The target is the integrase DNA-binding domain-containing protein of Roseomonas mucosa.

Target sequence: MKVRALLAKGEAKRTSDGGNLYLVVTGPETGNWALRYMREGKAREMGLGAAVLDGRGAGLTLAEARDEAARLVRILRDGGDPLAVWIGME

Starting antibody Fv, numbered sequentially along each chain: VH: EVQLVESGGGLVQPGGSLRLSCAASGFTFSSYNMNWVRQAPGKGLEWVANIKTDGSRKYYVDSVRGRFTISRDNAKNSLYLQMNSLRAEDTAVYYCARFSVEEDKGNPNSGTYWGQGTLVTVSS VL: DIQMTQSPSTLSASVGDRVTITCRASQSVNEYVAWYQQKPRKAPKLLIYKASSLKSGVPSRFSGSGSGTEFTLTISSLQPDDFATYYCQQLNSMPLTFGGGTKVEIK

Computed backbone of the complex, before any changes:
């Protein structure tokens, strides 16, 4: 996934990173990470926060978003609710 | 028995700085994500910032991005908000909050809790 | 960001009335909505979590419903203690946005 190019283009859309992780672009230089998954028979999407290009920003780089997505998918595979962990208690 | 106690509010001039603290007790602080929420006088609630359990990831509302820094010291059971370049619109009561999407019956450490807030006034 | 549109902003009611407050999310938040009550100069108090679950100790006249984008808080028979401001919050996506609030006033 080429995050810099997608943010610079600014076209409003969801772009898959090849799995459950998506970049949601809402305008020029404005994007958010989302996890899309199936739970309890429903397609769901949870927002992971702002997309940033380096670790100095307030949000997640692609590498950080991938790490979080992998952790959340593991919780899902174990029958848990990934959002309960994401918001509250680890 | 869960308690969250904010401190550090006060009167400050525009462009100034202030550091808020939140002392946590009655639960395993290091196991929970933490939040700051603010409320301007006579206005609604606004989520400000979130920090993950180990402090590795931090999230902010756009209006404070680059000016505020959330941090935590798990050894001291403390949450902080460093506020720089303060503006009049930052005037609010600031709450420390622990959010949850569930409540565990019989676990006094589960669920959502709020502090009582600390007032920040940004005025000339 | 997910916008939470809460209505009405102000509601006048009498003791014994059935009160319904609505929140609409700009995109699906599944069941991850909390409802709070707030009285002047006090911290918010959780009433409902996960759209419809009553927090322990909250009177049973409070109920929540909804999933996806439409949510309601209902007070089946308004009591004097219930005159306050109410907020919804979505916990599905960062930032964890609140509705604009509903002030419930004595008619």
């Amino acid at each position: 996934m080429k995050v810099r190019a997608l943010l610079a283009k600014g076209e409003a859309k969801r772009t898959s990173d090849g799995g459950n992780l998506y970049l949601v672009v809402t305008g020029p230089e404005t994007g958010n990470w989302a996890l899309r998954y199936m739970r309890e028979g429903k397609a769901r999407e949870m927002g992971l926060g702002a997309a940033v290009l380096d670790g100095r920003g307030a949000g997640l780089t692609l590498a950080e978003a991938r790490d979080e997505a992998a952790r959340l998918v593991r919780i899902l595979r174990d029958g848990g609710d990934p959002l309960a962990v994401w918001i509250g208690m680890e | 028995e869960v308690q969250l106690v904010e401190s550090g509010g006060g009167l400050v001039q525009p462009g100034g700085s202030l550091r808020l603290s939140c002392a946590a007790s009655g639960f395993t602080f290091s196991s929970y994500n933490m939040n700051w929420v603010r409320q301007a006088p006579g206005k609604g609630l606004e989520w400000v910032a979130n920090i993950k359990t180990d402090g590795s990831r931090k999230y902010y509302v756009d209006s404070v991005r680059g000016r505020f820094t959330i941090s935590r010291d798990n050894a001291k059971n403390s949450l902080y908000l460093q506020m720089n370049s303060l503006r009049a619109e930052d005037t609010a009561v600031y709450y420390c909050a622990r959010f949850s999407v569930e409540e565990d019956k019989g676990n006094p450490n589960s669920g959502t809790y709020w502090g009582q807030g600390t007032l920040v006034t940004v005025s000339s | 960001d997910i916008q939470m549109t809460q209505s009405p902003s102000t509601l006048s009611a009498s003791v014994g009335d059935r009160v319904t407050i609505t929140c609409r999310a700009s995109q699906s938040v599944n069941e991850y909505v909390a409802w709070y009550q707030q009285k002047p100069r006090k911290a918010p108090k959780l009433l409902i979590y996960k759209a419809s679950s009553l927090k322990s100790g909250v009177p049973s006249r409070f109920s929540g419903s909804g999933s996806g984008t439409e949510f309601t808080l209902t007070i089946s028979s308004l009591q004097p203690d219930d005159f306050a401001t109410y907020y919804c919050q979505q916990l599905n996506s960062m930032p964890l946005t609140f509705g604009g609030g509903t002030k419930v006033e004595i008619k």

All structures and outcomes here are computed predictions, and real binding may differ.

What happens when the starting design, our incumbent or best so far, receives heavy N107K, heavy S110G and light N30S? Neither heavy residue has a steady target contact, and light N30 only grazes target R44 and E45.

Predicted binding is far weaker, so the incumbent stays. The variant cannot be placed reliably on the target, and the sparse original contacts do not explain why.

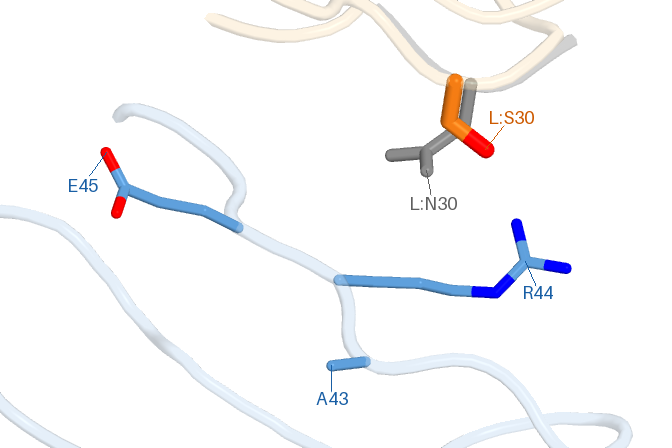
Light N30S is overlaid on the earlier pose near target A43, R44 and E45, with the old side chain gray, the new one orange and the target blue. Each close-up shows one of several predicted models, with close polar atoms joined by dashes; a bond that most other predictions lack is treated as absent in the text.

How do heavy K52Y and light Y32L fare together? Heavy K52 rests on target W86 and hydrogen-bonds to its backbone, while light Y32 bonds to target D81 and lies against L83.

The pair is predicted to weaken binding greatly and is dropped. No dependable pose emerges. A rigid ring may fit poorly beside W86, or leucine may cover L83 inadequately.

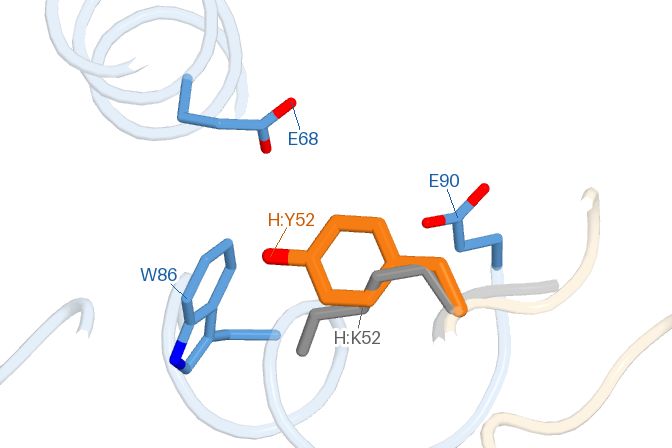
Heavy K52Y is overlaid on the earlier pose near target E68, W86 and E90.

What about heavy T53R with light Y32F? The threonine touches and hydrogen-bonds to target E90, and the tyrosine meets target D81 and L83.

The predicted effect is negative, and the incumbent stands. Heavy R53 forms a salt bridge with E90, while light F32 packs against target R44 and L83 without the D81 bond. Arginine's bulk may cost more than its charge earns, but neither replacement is isolated.

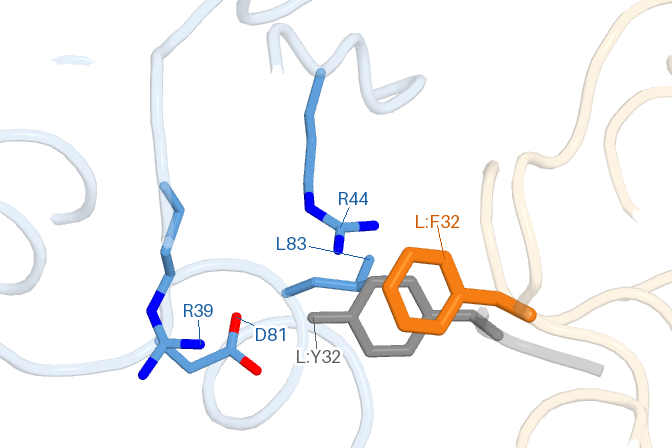
Light Y32F is shown with target R39, R44, D81 and L83.

What does heavy N33M do alone? The asparagine lies against target I87 and hydrogen-bonds to the backbone of W86, I87 and G88.

This variant is expected to be a weaker binder and is set aside. Methionine packs against W86 and I87 but loses the hydrogen bonds, and heavy K52 leaves W86. Exposed backbone probably needs a compact polar partner here.

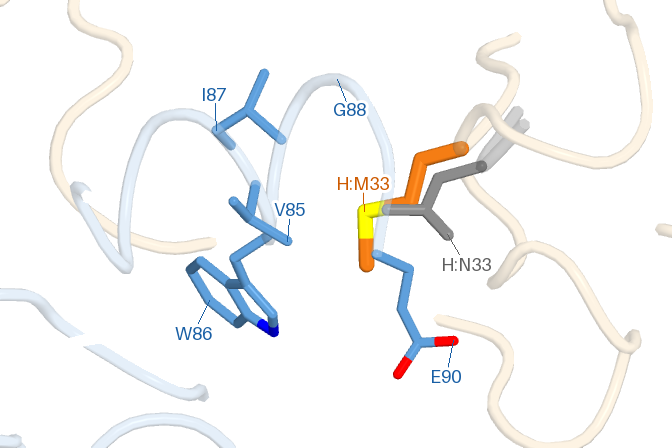
Heavy N33M is shown with target V85 through G88 and E90.

How does light S93G fare, given that the serine touches target G47 and hydrogen-bonds to its backbone?

Predicted binding is weaker, leaving the incumbent in place. Glycine hardly reaches G47, and neighboring light M94 loses its backbone bond to that residue. Added flexibility may loosen the loop's pairing with the target strand.

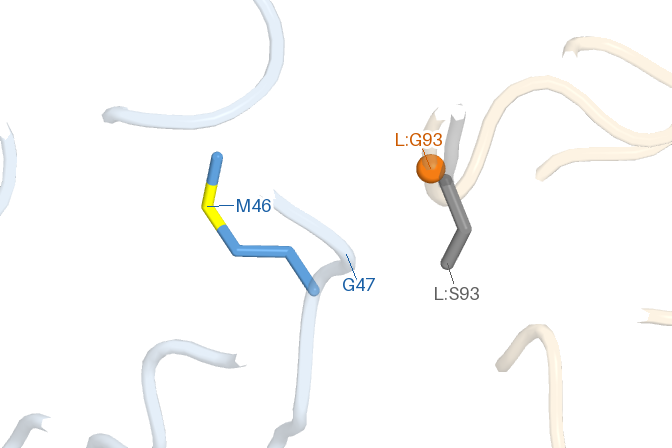
Light S93G is shown with target M46 and G47.

What follows from light E31I and L91M? E31 forms a salt bridge with target R44 but sits near the like-charged E40, while L91 brushes target L83 and I87.

The predicted effect is strongly negative, and both are discarded. The variant has no trustworthy pose. Isoleucine cannot pair with R44's charge, a plausible cause that this double replacement cannot establish.

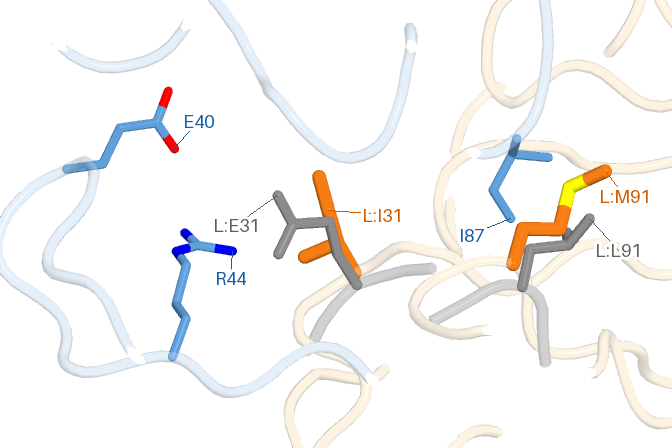
Light E31I and L91M are overlaid on the earlier pose near target E40, R44 and I87.

How do heavy Y32N, heavy F99Y and light Y32F combine? Heavy Y32 lies against target M89, heavy F99 skims I87 and G88, and light Y32 meets D81 and L83.

Predicted binding is about the same, so the incumbent remains. Heavy N32 and Y99 make only glancing contact, and light F32 packs against target R44 and L83. Heavy N109 now reaches M89, perhaps compensating for the missing ring. The D81 bond seems dispensable.

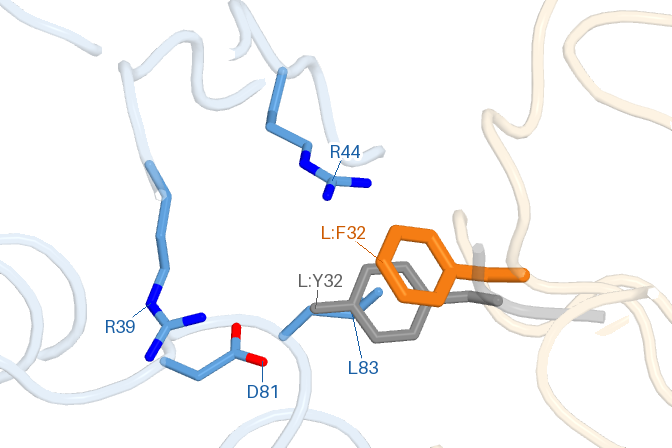
Light Y32F is shown with target R39, R44, D81 and L83.

What do heavy S31R and V101I bring? S31 touches target M89 and makes a backbone-to-backbone bond with E90, while V101 sits against target A84 and I87.

They are predicted to strengthen binding, and this variant becomes the incumbent. Heavy R31 keeps the serine's contacts, heavy I101 additionally reaches target L83, and light Y32 switches its hydrogen bond from target D81 to R44. Fuller coverage of the hydrophobic helix face may help, though the credit cannot be divided.

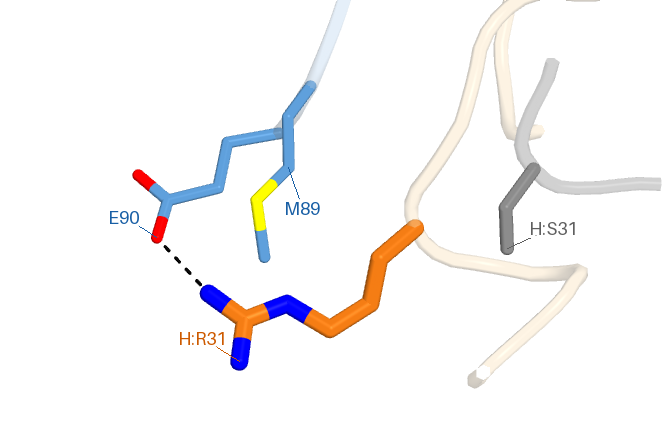
Heavy S31R is shown with target M89 and E90.

What happens with heavy Y32K and light L91M? The tyrosine rests on target M89, and the leucine is at the fringe of L83 and I87.

The predicted effect is roughly neutral, and neither is kept. Heavy K32 only grazes target G88, M89 and E90, and light M91 stays peripheral. Both positions appear tolerant, which points toward light E31I as the cause of the earlier loss with L91M.

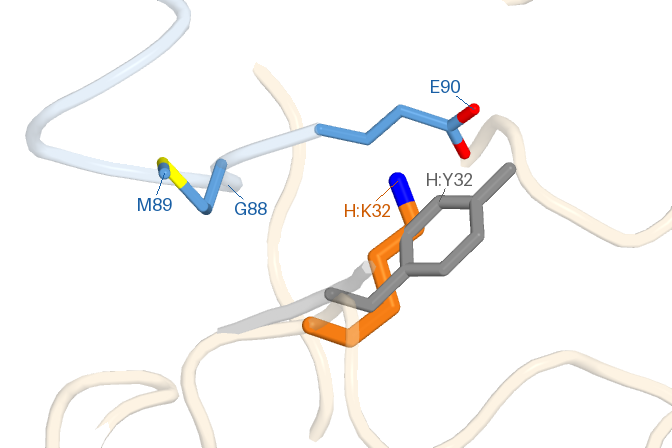
Heavy Y32K is shown with target G88, M89 and E90.

What does heavy K52Q do to a position that packs against target W86 and bonds to its backbone?

Predicted binding is essentially unchanged, and the incumbent holds. Glutamine keeps the backbone bond and adds one to target R71, though the packing is lost. A slender hydrogen-bond donor seems sufficient, charged or not.

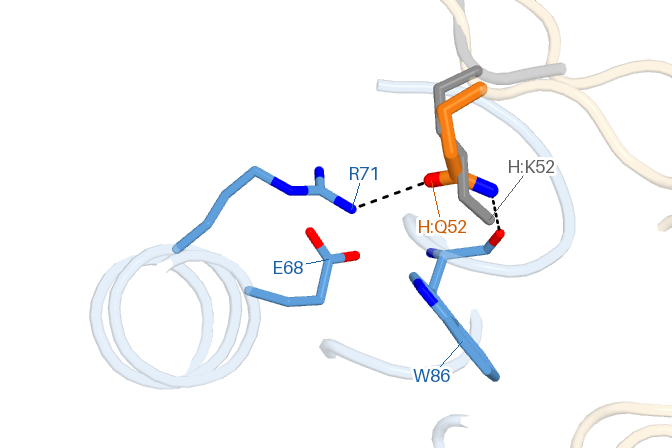
Heavy K52Q is shown with target E68, R71 and W86.

How does heavy K52R fare alongside light N92H? The lysine engages target W86, and the asparagine hydrogen-bonds to the backbone of target E45 and G47.

The variant is expected to be a much weaker binder and is rejected. Heavy R52 gains salt bridges to target E68 and E90, but approaches the positive R71 and loses the W86 backbone bond. Light H92 keeps the E45 bond and packs against E45 and M46, yet both it and light M94 lose their G47 bonds. These backbone links may outweigh the new charge pairs.

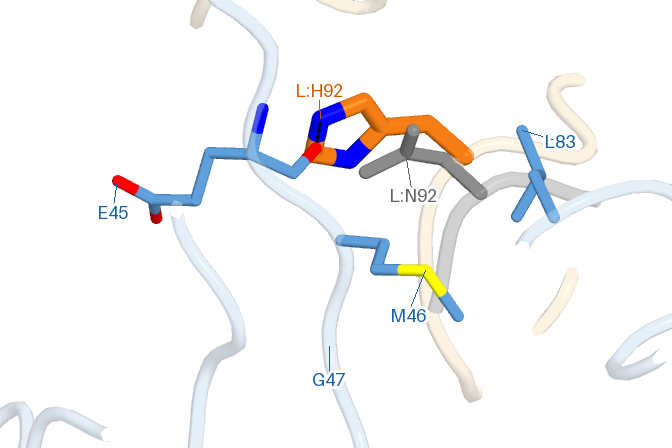
Light N92H is shown with target E45, M46, G47 and L83.

What comes of heavy R31L, N33W and S56R? R31 contacts target M89 and E90, N33 bonds along the target backbone from V85 to G88, and S56 bonds to target R71.

Predicted binding is far weaker, so the incumbent continues. No reliable pose is found. Tryptophan probably disrupts the backbone bonds, as methionine did, and heavy R56 might repel R71.

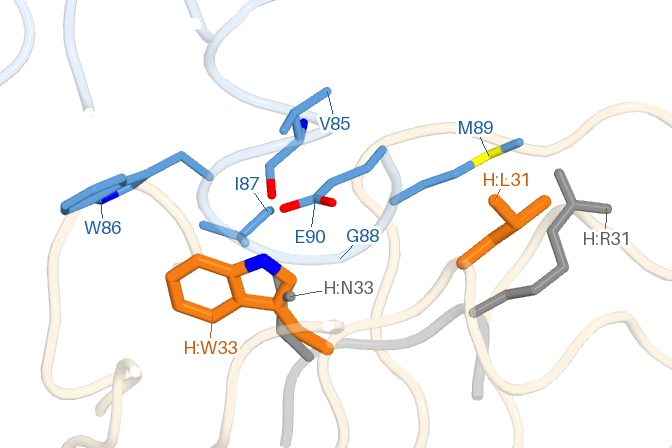
Heavy N33W and R31L are shown with target V85 through E90.

What is the effect of light N30D, where the asparagine only skims target R44 and E45?

Predicted binding is stronger, making this the incumbent. Aspartate forms a salt bridge with R44. It supplies a complementary charge with almost no change in shape, which likely explains the gain.

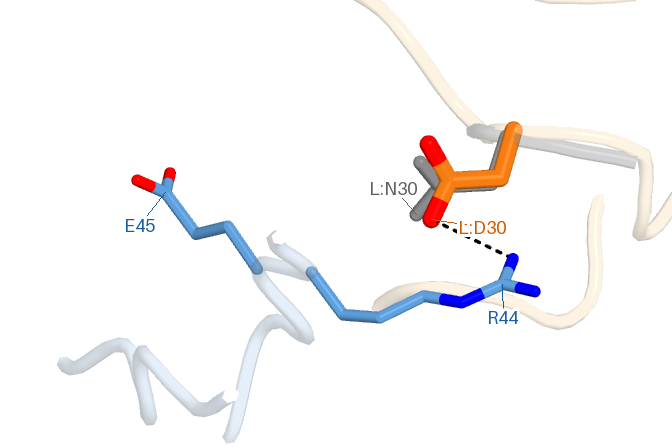
Light N30D is shown with target R44 and E45.

What about light V33L, at a position with no lasting target contact?

There is little predicted effect, and it is not adopted. Leucine also stays clear of the target, although neighboring light Y32 now packs against target R44.

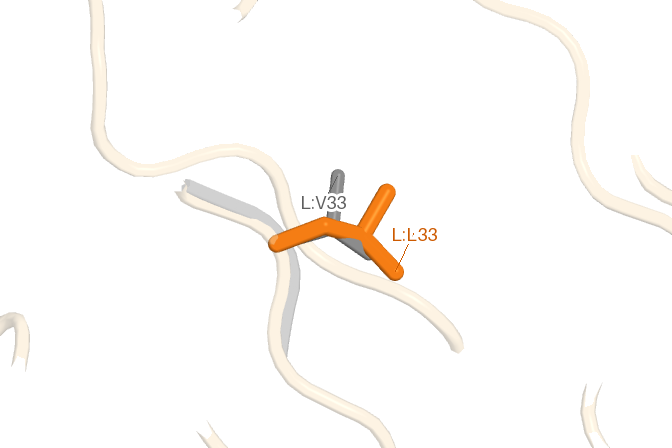
Light V33L is shown with no target residue close enough to draw.

How does light S93T alter the serine's packing and backbone bond at target G47?

Predicted binding holds level, and the incumbent stays. Threonine preserves both contacts, and its extra methyl group apparently adds little.

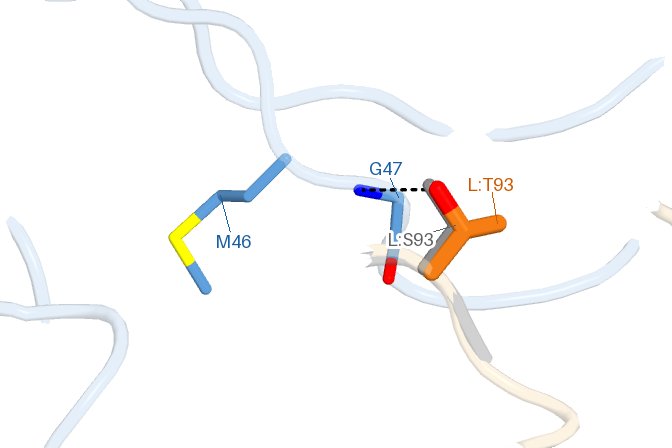
Light S93T is shown with target M46 and G47.

What do heavy T53P, S56K and Y59F do together? In the incumbent, T53 has no steady contact, S56 brushes target R71, and Y59 lies against target L60 and W86.

The predicted effect is positive, and all three pass into the new incumbent. Heavy P53 packs against target E90, K56 makes no steady contact, and F59 keeps the tyrosine's partners. Heavy Y32 and N33 also settle against target G88. Proline may stiffen the loop and phenylalanine may suit the hydrophobic patch, but their contributions are not separated.

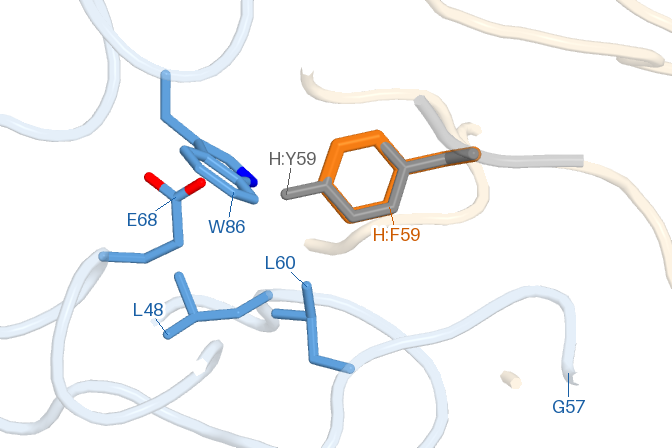
Heavy Y59F is shown with target L48, G57, L60, E68 and W86.

How do light Y32F and S93D fare? The tyrosine bonds to target R44 and rests on L83, while the serine touches and bonds to G47.

Predicted binding is much the same, and neither is carried forward. Light F32 packs against R44 and L83, and light D93 keeps the G47 contacts. The tyrosine hydroxyl again seems optional, casting suspicion on heavy T53R in its earlier pairing with light Y32F.

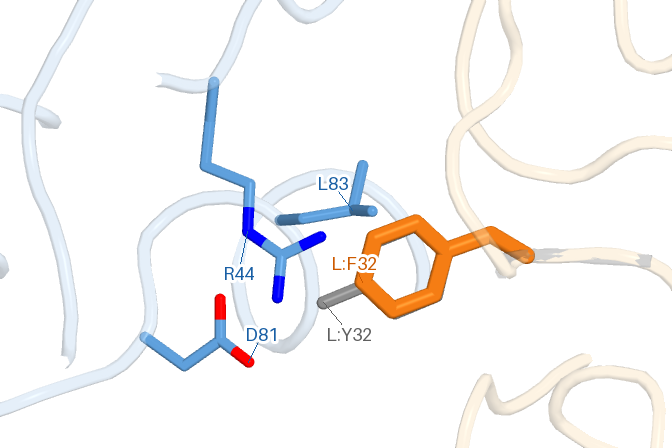
Light Y32F is shown with target R44, D81 and L83.

What does light N92R do, replacing an asparagine bonded to the backbone of target E45 and G47?

It is predicted to weaken binding, so the incumbent is retained. Arginine keeps the G47 bond but trades the E45 backbone bond for a salt bridge, while light D30 loses its bridge to target R44. As with histidine, a larger side chain seems to disturb neighboring contacts.

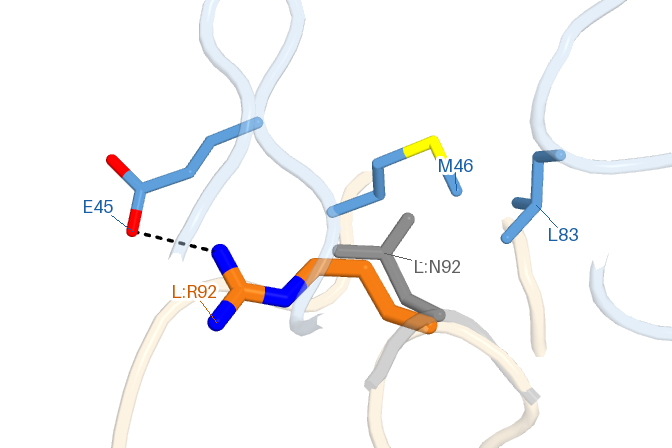
Light N92R is shown with target E45, M46 and L83.

The best design overall carries heavy S31R, T53P, S56K, Y59F and V101I with light N30D. Its modelled interface is confident, and it is expected to bind far more strongly than the start.

Final sequence: VH: EVQLVESGGGLVQPGGSLRLSCAASGFTFSRYNMNWVRQAPGKGLEWVANIKPDGKRKFYVDSVRGRFTISRDNAKNSLYLQMNSLRAEDTAVYYCARFSIEEDKGNPNSGTYWGQGTLVTVSS VL: DIQMTQSPSTLSASVGDRVTITCRASQSVDEYVAWYQQKPRKAPKLLIYKASSLKSGVPSRFSGSGSGTEFTLTISSLQPDDFATYYCQQLNSMPLTFGGGTKVEIK

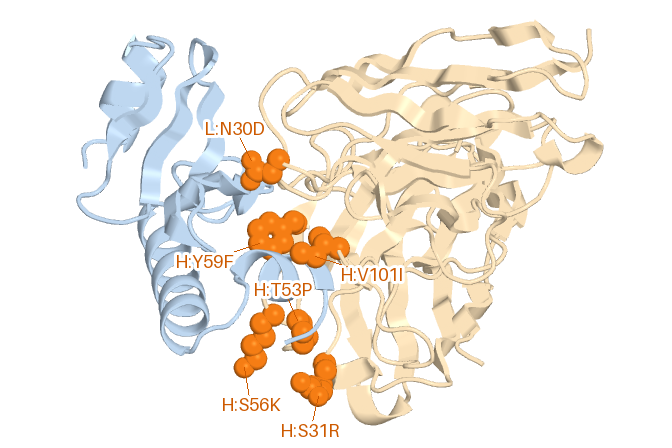
The final complex shows the target in pale blue, the binder in pale orange and the changed side chains as orange spheres.

The predictions favor a binder that satisfies the target's exposed backbone. Heavy N33 and a slender donor at heavy 52, lysine or glutamine, serve target V85 to G88. Light N92, a small polar residue at light 93 and the backbone of light M94 pair with target E45 and G47.

Around these bonds, the favored design covers target L83, A84 and I87 with heavy I101, helped by light L96 and an aromatic ring at light 32, and covers target L60 and W86 with heavy F59. Acidic light 30 and 31 complement target R44, while heavy R57 pairs with target E68 and E90.

The predictions disfavor glycine at light 93, larger residues at heavy 33 or light 92, and new salt bridges that displace backbone bonds. Less certainly, since these came in combinations, they argue against tyrosine or arginine at heavy 52, arginine at heavy 53, and losing the acid at light 31 or the ring at light 32.